# Side-chain swaps in a minibinder against DnaK

An aspartate, carrying its charge among largely nonpolar strand residues, was the most distinctive feature of this site on the bacterial chaperone DnaK. The structures and binding outcomes described here were all computed, not measured.

Target sequence: MAKIIGIDLGTTNSVVAVMEGSSPKVLINSSGSRLTPSVVGFTDKAERLIGQIARHQQVTNPENTVFSIKRFMGRRHNEVSSEEKTVPYKITGGAEELVKVGVRGKEYTPPEISAMILQDLKKTAEDYLGEKVTNAVITVPGLLQRLAAPGNQGRRQNSRAQGRANYQ

Starting 70-residue binder: MRIVREERGFRVPSPGDPEEVDVDAVRDLLEAYARLDGDWPPGAVIYVVPNPDLDPEERVVRALERVAAQ

Predicted complex (target, then binder):
Amino acid sequence: MAKIIGIDLGTTNSVVAVMEGSSPKVLINSSGSRLTPSVVGFTDKAERLIGQIARHQQVTNPENTVFSIKRFMGRRHNEVSSEEKTVPYKITGGAEELVKVGVRGKEYTPPEISAMILQDLKKTAEDYLGEKVTNAVITVPGLLQRLAAPGNQGRRQNSRAQGRANYQ
Amino acid sequence: MRIVREERGFRVPSPGDPEEVDVDAVRDLLEAYARLDGDWPPGAVIYVVPNPDLDPEERVVRALERVAAQ
Repeated sequence: MAKIIGIDLGTTNSVVAVMEGSSPKVLINSSGSRLTPSVVGFTDKAERLIGQIARHQQVTNPENTVFSIKRFMGRRHNEVSSEEKTVPYKITGGAEELVKVGVRGKEYTPPEISAMILQDLKKTAEDYLGEKVTNAVITVPGLLQRLAAPGNQGRRQNSRAQGRANYQ
Repeated sequence: MRIVREERGFRVPSPGDPEEVDVDAVRDLLEAYARLDGDWPPGAVIYVVPNPDLDPEERVVRALERVAAQ
């Protein structure tokens, strides 16, 4: 098998691991932690911060710190009116369009925000290995599935969620 | 689910159960990554698995062990 890394893109935290011999090793990021907060910050110099440093600036730069982006994946703006009020960053796009986030005069889609986190994790692994990475396994929360929404591929109560609803 | 990077785009030769993983959402993520100056070279293989209800470190270790054993 060509070299392969493991990436978990979690709702709150993300993790990257590599194979050392036959055993996985969870890597330590540049902040000294195995967990990378799933947070992207945008500075006034149009730079992106990922993870713990982005989360630290949230206190002083809340409108330009994007967290919990997964709550908006695959949803239309008119479907998230209550969630929109719970976050300090701006939700943009027309009422029936898929959600975008507006930060420092630019718009980003939820997949783009998630990809910035993926990029940071992949770089952590490449720096550790000293080489480019060609293969990966990516674990996704079950919450990357579509949410129920009228018309477009927004979420619909899928048969798995409804047939196996567990209140525990 | 197994995704292969081609010269343009991604191919899904083993899509898996659509009720477990949203193929379109994963494709959107990977295409967004390719646009962000990040890249998987052609021929790269990306496995996407739904995670179990475990801690993130346990999830990624288990997933990596599973795929590496193939």

In the starting model, the binder's first helix lay against the target helix spanning P111 to K122, and its second strand paired with target A136 to V140. Its second helix covered the target's sheet, where binder R59 formed a salt bridge to that aspartate, D8. Each round swapped binder residues in the parent, meaning the best design so far.

## Round 1: A25Y+L64M+A68F

Carrying A25Y+L64M+A68F, the binder was predicted to be about as good as the parent, which stayed. In the second helix, methionine kept leucine's nonpolar neighbours, while F68 traded target M19 for I4 and N135 to V137. Y25, in the first helix, reached target M73 and V140. The added aromatic surface brought no evident net benefit.

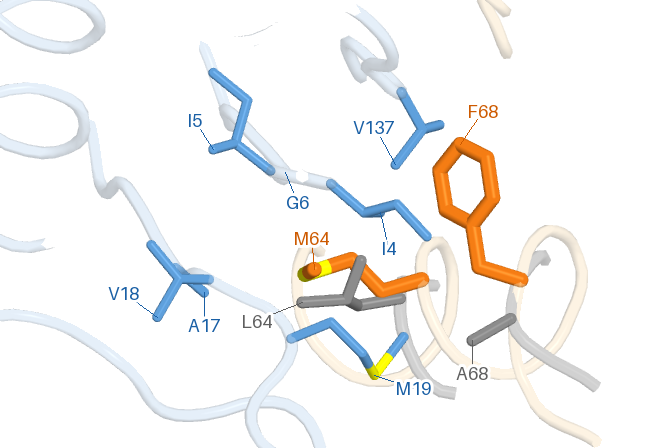
L64M and A68F near target I4, M19 and V137, with old side chains gray, new ones orange and target residues blue. Each close-up shows one of several predicted models, with close polar atoms joined by dashes; some don't hold up in repeat predictions, and the text doesn't count them.

## Round 2: A25L+N51Q

The change was A25L+N51Q, and the modelled hold tightened, making this the parent. N51, in the loop after the pairing strand, had engaged only target V140. Glutamine kept the backbone pairing and added hydrogen bonds to target D8 and the backbones of L9 and T139, presumably through its longer reach. L25 settled against target G74 and Q145, where alanine had only grazed L144. Either swap could have contributed.

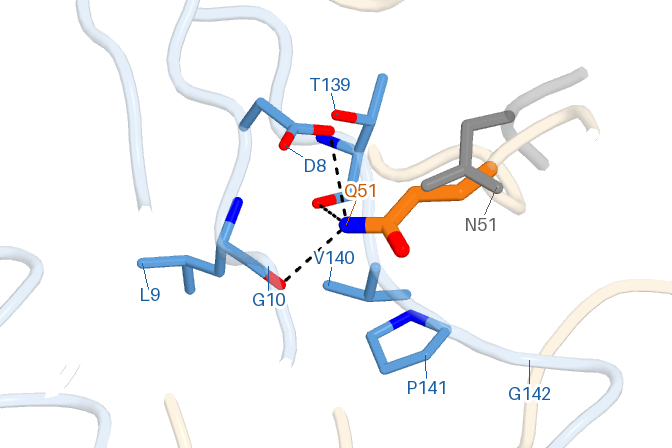
N51Q among target D8, L9, T139 and V140.

## Round 3: L25A+D28W+R59Y

The binder with L25A+D28W+R59Y was expected to bind far less avidly than the parent and was dropped. Tyrosine at 59 gave up the salt bridge to target D8, and A25 lost target G74, although W28 reached it while keeping P111. Binder Q51 also lost its bonds to target L9 and T139, so a weakened polar network was a plausible cause.

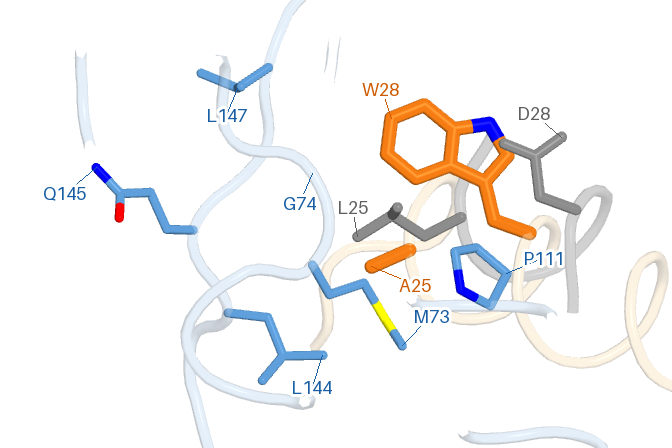
L25A and D28W beside target M73, G74 and P111.

## Round 4: E57V+E65A

Predicted affinity with E57V+E65A was essentially unaltered, and the parent stayed. In the second helix, valine at 57 kept target V15 but lost V26 and the salt bridge to R34, while alanine at 65 still met target P24. That salt bridge seemed dispensable, at least in this combination.

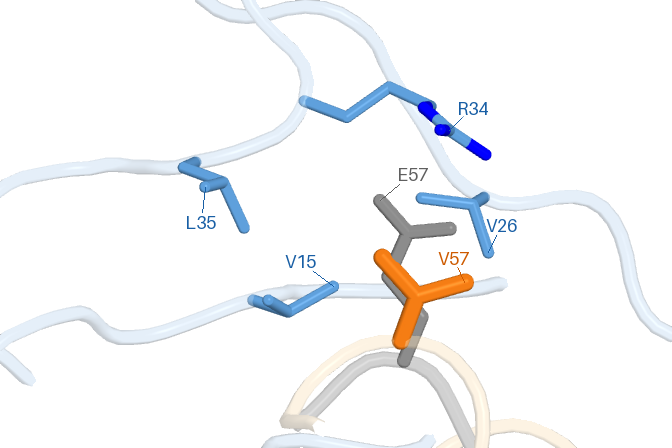
E57V with target V15, V26 and R34.

## Round 5: P18I+L29E+L64R

The computed effect of P18I+L29E+L64R was much weaker binding, and the variant was discarded. It could not be placed reliably, leaving only the old contacts as a guide. Loop residue P18 had been peripheral, but L29 had rested on target S114, A115 and L118, and L64 in a hydrophobic patch including I4, A17 and M19. Charges probably suited neither surface.

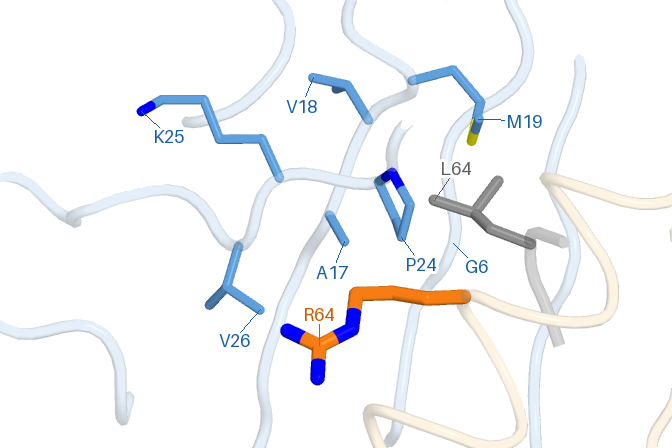
L64R with target A17, M19 and P24.

## Round 6: Y33H+V45E+E65A

When Y33H+V45E+E65A entered the parent, predicted binding improved, and all three swaps were carried forward. H33 met target L118, Q119 and K122 as tyrosine had, E45 kept its strand's backbone bonds, and A65 stayed on target P24. Elsewhere, binder W40 gained target V133 and binder Y47 lost target I4. These small differences did not explain the gain.

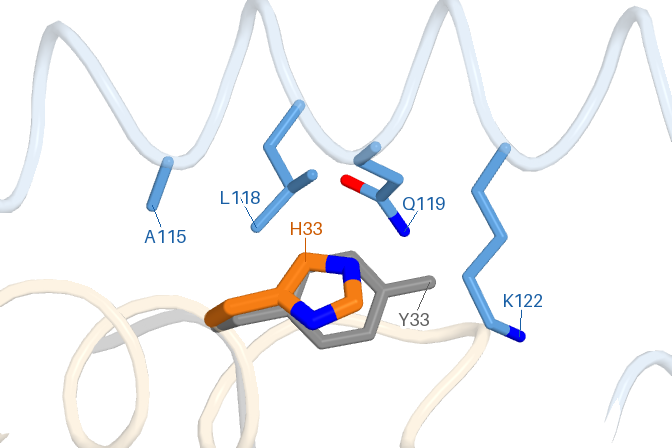
Y33H against target L118, Q119 and K122.

## Round 7: S14D+V49A+R66A

With S14D+V49A+R66A, the design was predicted to bind much like the parent, which was retained. Alanine at 49 lost side-chain contact with target T139 but preserved the backbone bonds to I138 and V140, suggesting that the pairing mattered more than bulk here. Positions 14 and 66 had no lasting target contact before or after.

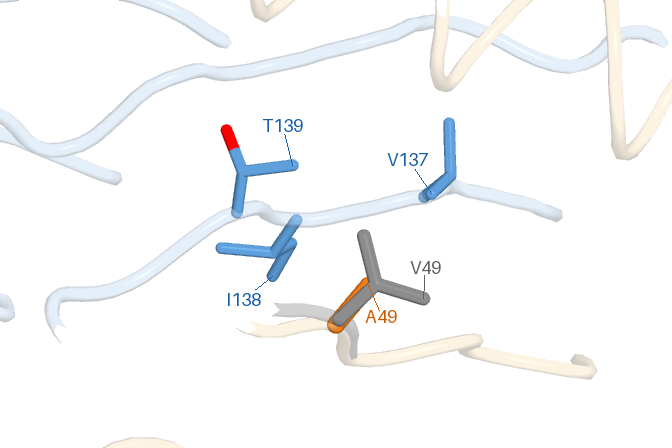
V49A beside target V137, I138 and T139.

## Round 8: L64R+A65E

The swaps L64R+A65E left the modelled hold far looser and were not kept. Of leucine's broad patch, arginine retained only target I4 and M19, and E65 made no stable contact with P24. Earlier parents had tolerated glutamate at 65, so I suspected the cost of bringing arginine's charge onto a nonpolar sheet.

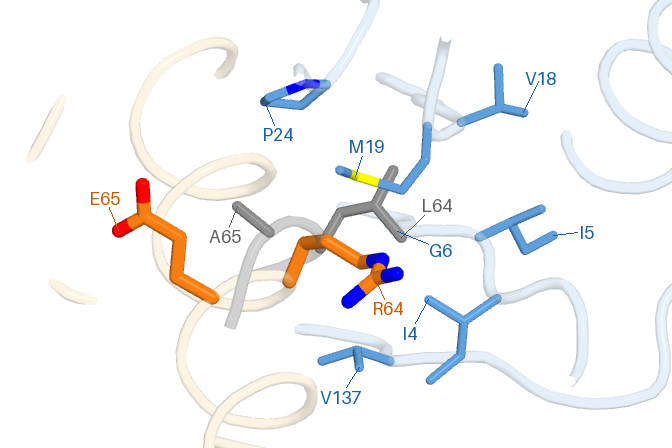
L64R and A65E near target I4, M19 and P24.

## Round 9: L25V+R59E+L64R

The L25V+R59E+L64R binder was expected to bind much less avidly, so the parent stood. The pose shifted, with R64 touching only target M1 and M19. E59 met target T139 in place of D8, whose charge it would repel, and the shorter V25 lost target G74. Binder Q51 also shed hydrogen bonds, so the loss had several possible sources.

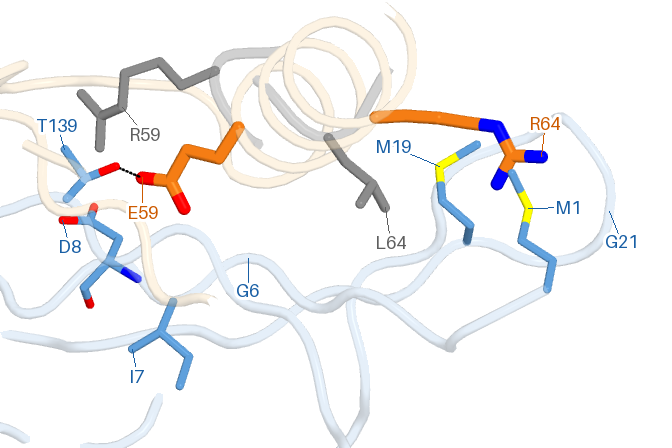
L64R and R59E near target M1, D8 and M19, with the old binder overlaid on the new pose.

## Round 10: E45Q+Q51K+E57R

For E45Q+Q51K+E57R, predicted affinity was compromised, and the parent remained. K51 still lay against target V140 and P141 but lost glutamine's hydrogen bonds. Lysine cannot both donate and accept as an amide does, which may have mattered. R57 lost the salt bridge to target R34, while Q45 preserved the strand pairing.

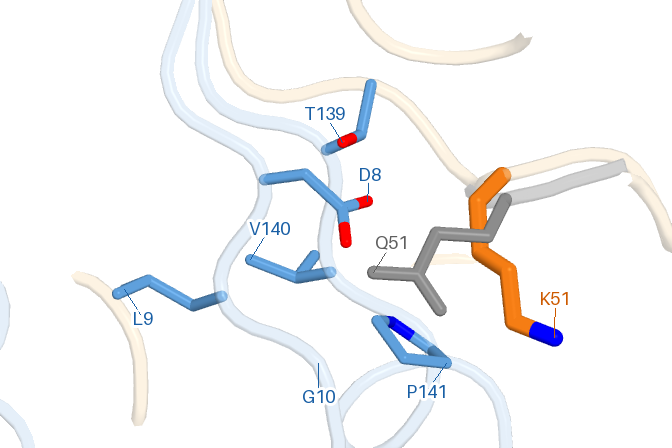
Q51K with target D8, L9, V140 and P141.

## Round 11: Y47E+L64T

The expected effect of Y47E+L64T was far weaker binding, and neither swap was kept. No dependable model of the complex emerged. In the parent, strand residue Y47 and helix residue L64 had both covered target V137, so smaller, more polar replacements probably stripped hydrophobic cover from the sheet.

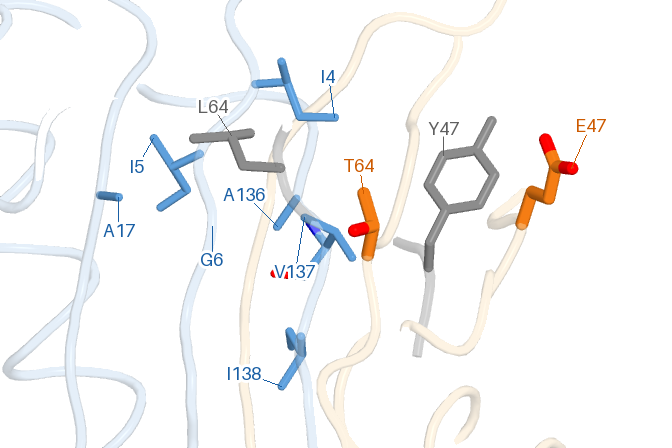
L64T and Y47E overlaid on the parent's pose, near target I4, A17 and V137.

## Round 12: D22T+E45S+L64V

When D22T+E45S+L64V was introduced, predicted binding declined, and the parent stayed. Valine kept target I4 to G6 and M19 but no longer reached A17, V18, P24 or V137, apparently being too short for the patch. S45 kept the backbone bonds, and loop position 22 only brushed the target with either side chain.

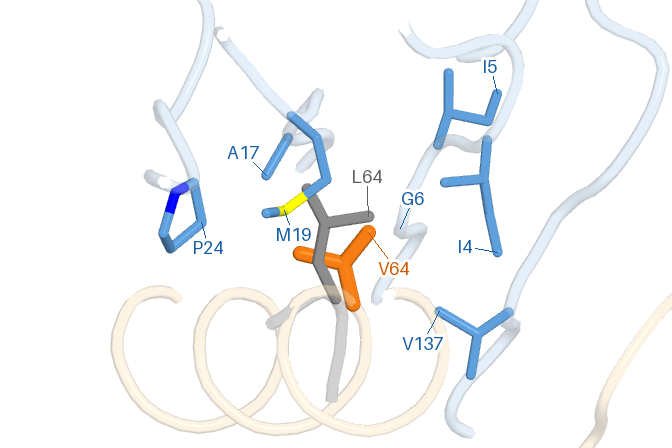
L64V among target I4, A17, M19 and P24.

## Round 13: S14D+E19P+V49A

Carrying S14D+E19P+V49A, the design was predicted to be a stronger binder and became the parent. D14 stayed clear of the target, A49 again gave up target T139, and binder Q51 gained packing against target D8. P19 grazed target L143, where glutamate had made no lasting contact. Comparison with round 7 pointed to proline, perhaps stiffening its loop, although R66A could have masked a benefit there.

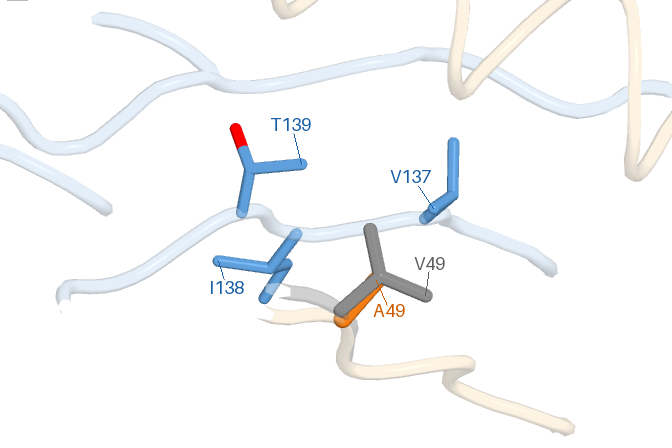
V49A alongside target V137 to T139.

## Round 14: P19I+V26E+A44V

The change P19I+V26E+A44V made the computed hold much looser and was rejected. V44 met target T134 more fully than alanine had, while I19 and E26 had no stable target partners. The pose shifted, and binder L25 and L29 lost target G74, S114 and A115. Removing proline or charging position 26 may have unsettled the first helix indirectly.

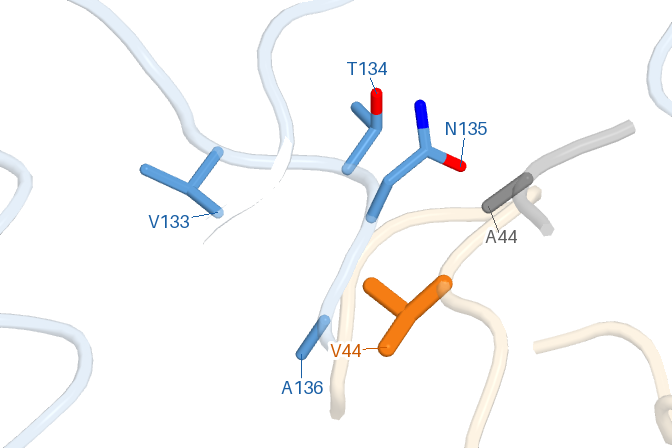
A44V beside target V133, T134 and N135.

## Round 15: V48R+V60M+A68Y

The binder with V48R+V60M+A68Y was predicted to bind far less avidly and was set aside. Its placement was too uncertain to read. In the parent, V48 had touched target V140, V60 had sat over G6 to D8, V15 and A17, and A68 had met M19. All three grew, so crowding was plausible, as was a penalty for charge at 48.

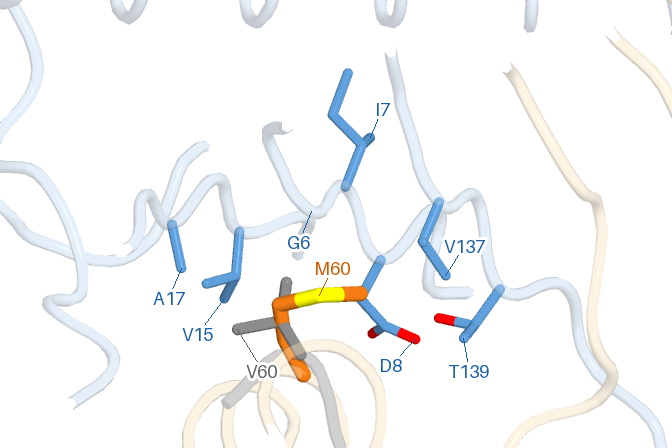
V60M with target G6, D8, V15 and A17.

## Round 16: E45K+Q51D

Modelled affinity for E45K+Q51D was severely compromised, and the parent was kept. Aspartate at 51 lost glutamine's hydrogen bonds and put a negative charge near target D8. The pose shifted, and a new salt bridge to target K70 apparently did not compensate. K45 maintained the backbone bonds, making position 51 the likelier cause.

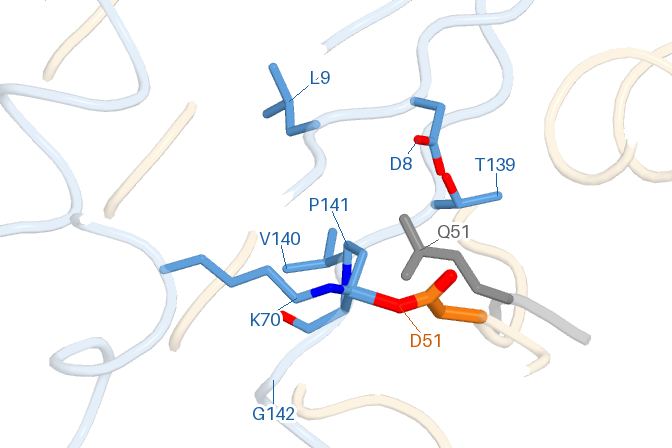
Q51D near target D8, K70 and V140.

## Round 17: D28N+L30S+E57K

The predicted effect of D28N+L30S+E57K was much weaker binding, so the parent stayed. N28 kept target P111, S30 lost leucine's glancing contacts with target L118 and I138, and K57 lay against target R34 without a salt bridge. Losing that bridge had been tolerated in round 4, so charge repulsion or a poorly supported first helix seemed better explanations.

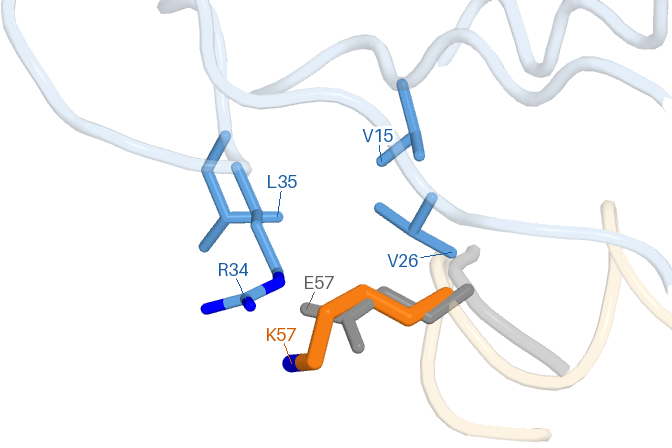
E57K beside target V15, V26 and R34.

## Round 18: D24W+L36N+V67H

When D24W+L36N+V67H went into the parent, computed binding declined sharply, and the swaps were dropped. In the first helix, W24 forfeited the salt bridge to target R155, and N36 exchanged nonpolar contact with target A115 and M116 for a hydrogen bond to R48. H67 kept target I4 and V137 despite a shifted pose, so the first-helix losses looked more important.

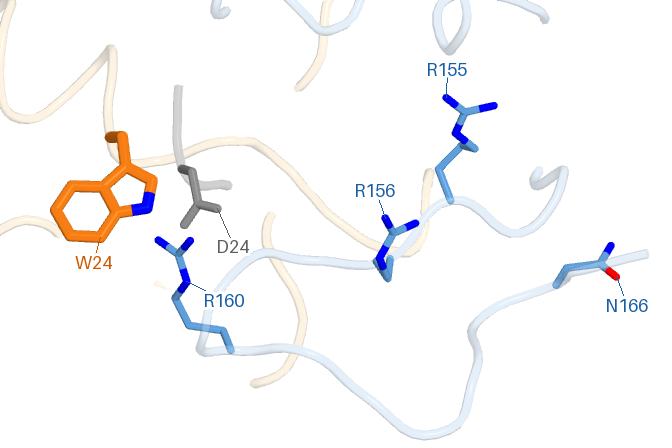
D24W near target R155, R156 and R160.

## The final design and what the target wants

The best design came from round 13 and carried A25L+N51Q, Y33H+V45E+E65A and S14D+E19P+V49A. It was predicted to bind far better than the start, with a confidently modelled interface.

Final sequence: MRIVREERGFRVPDPGDPPEVDVDLVRDLLEAHARLDGDWPPGAEIYVAPQPDLDPEERVVRALARVAAQ

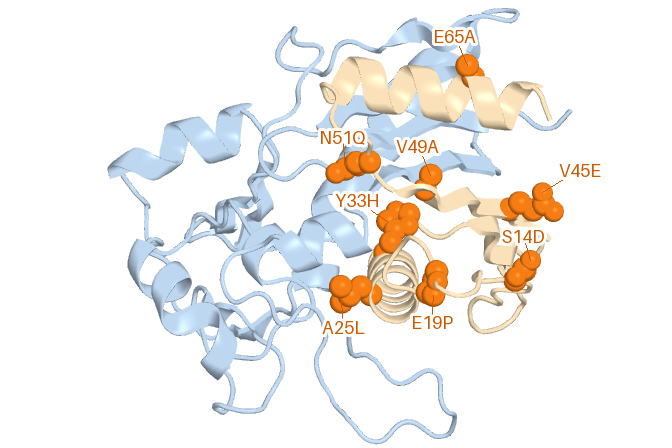
The whole final complex, with the target pale blue, the binder pale orange and side chains that differ from the start as orange spheres.

Because swaps came in groups, the preferences at single positions remained inferences. Over the target's sheet, the predictions favored a sizeable nonpolar side chain at binder position 64, leucine or methionine, flanked by V60 and Y47. Every variant with arginine, threonine or valine at 64 fared worse. Around target D8, they favored glutamine at binder position 51 for hydrogen bonding and arginine at 59 for the salt bridge. Designs with an acid at either position, or lysine at 51, were disfavored.

Binder residues 45 to 49 supplied backbone pairing, which survived varied side chains at 45 and alanine at 49. Along the first helix, the predictions favored keeping leucines at 25, 29, 30 and 36, with D24 facing target R155 and proline at 19 in the preceding loop. They argued against putting charges on the nonpolar contacts, or placing a positive residue at binder position 57 beside target R34.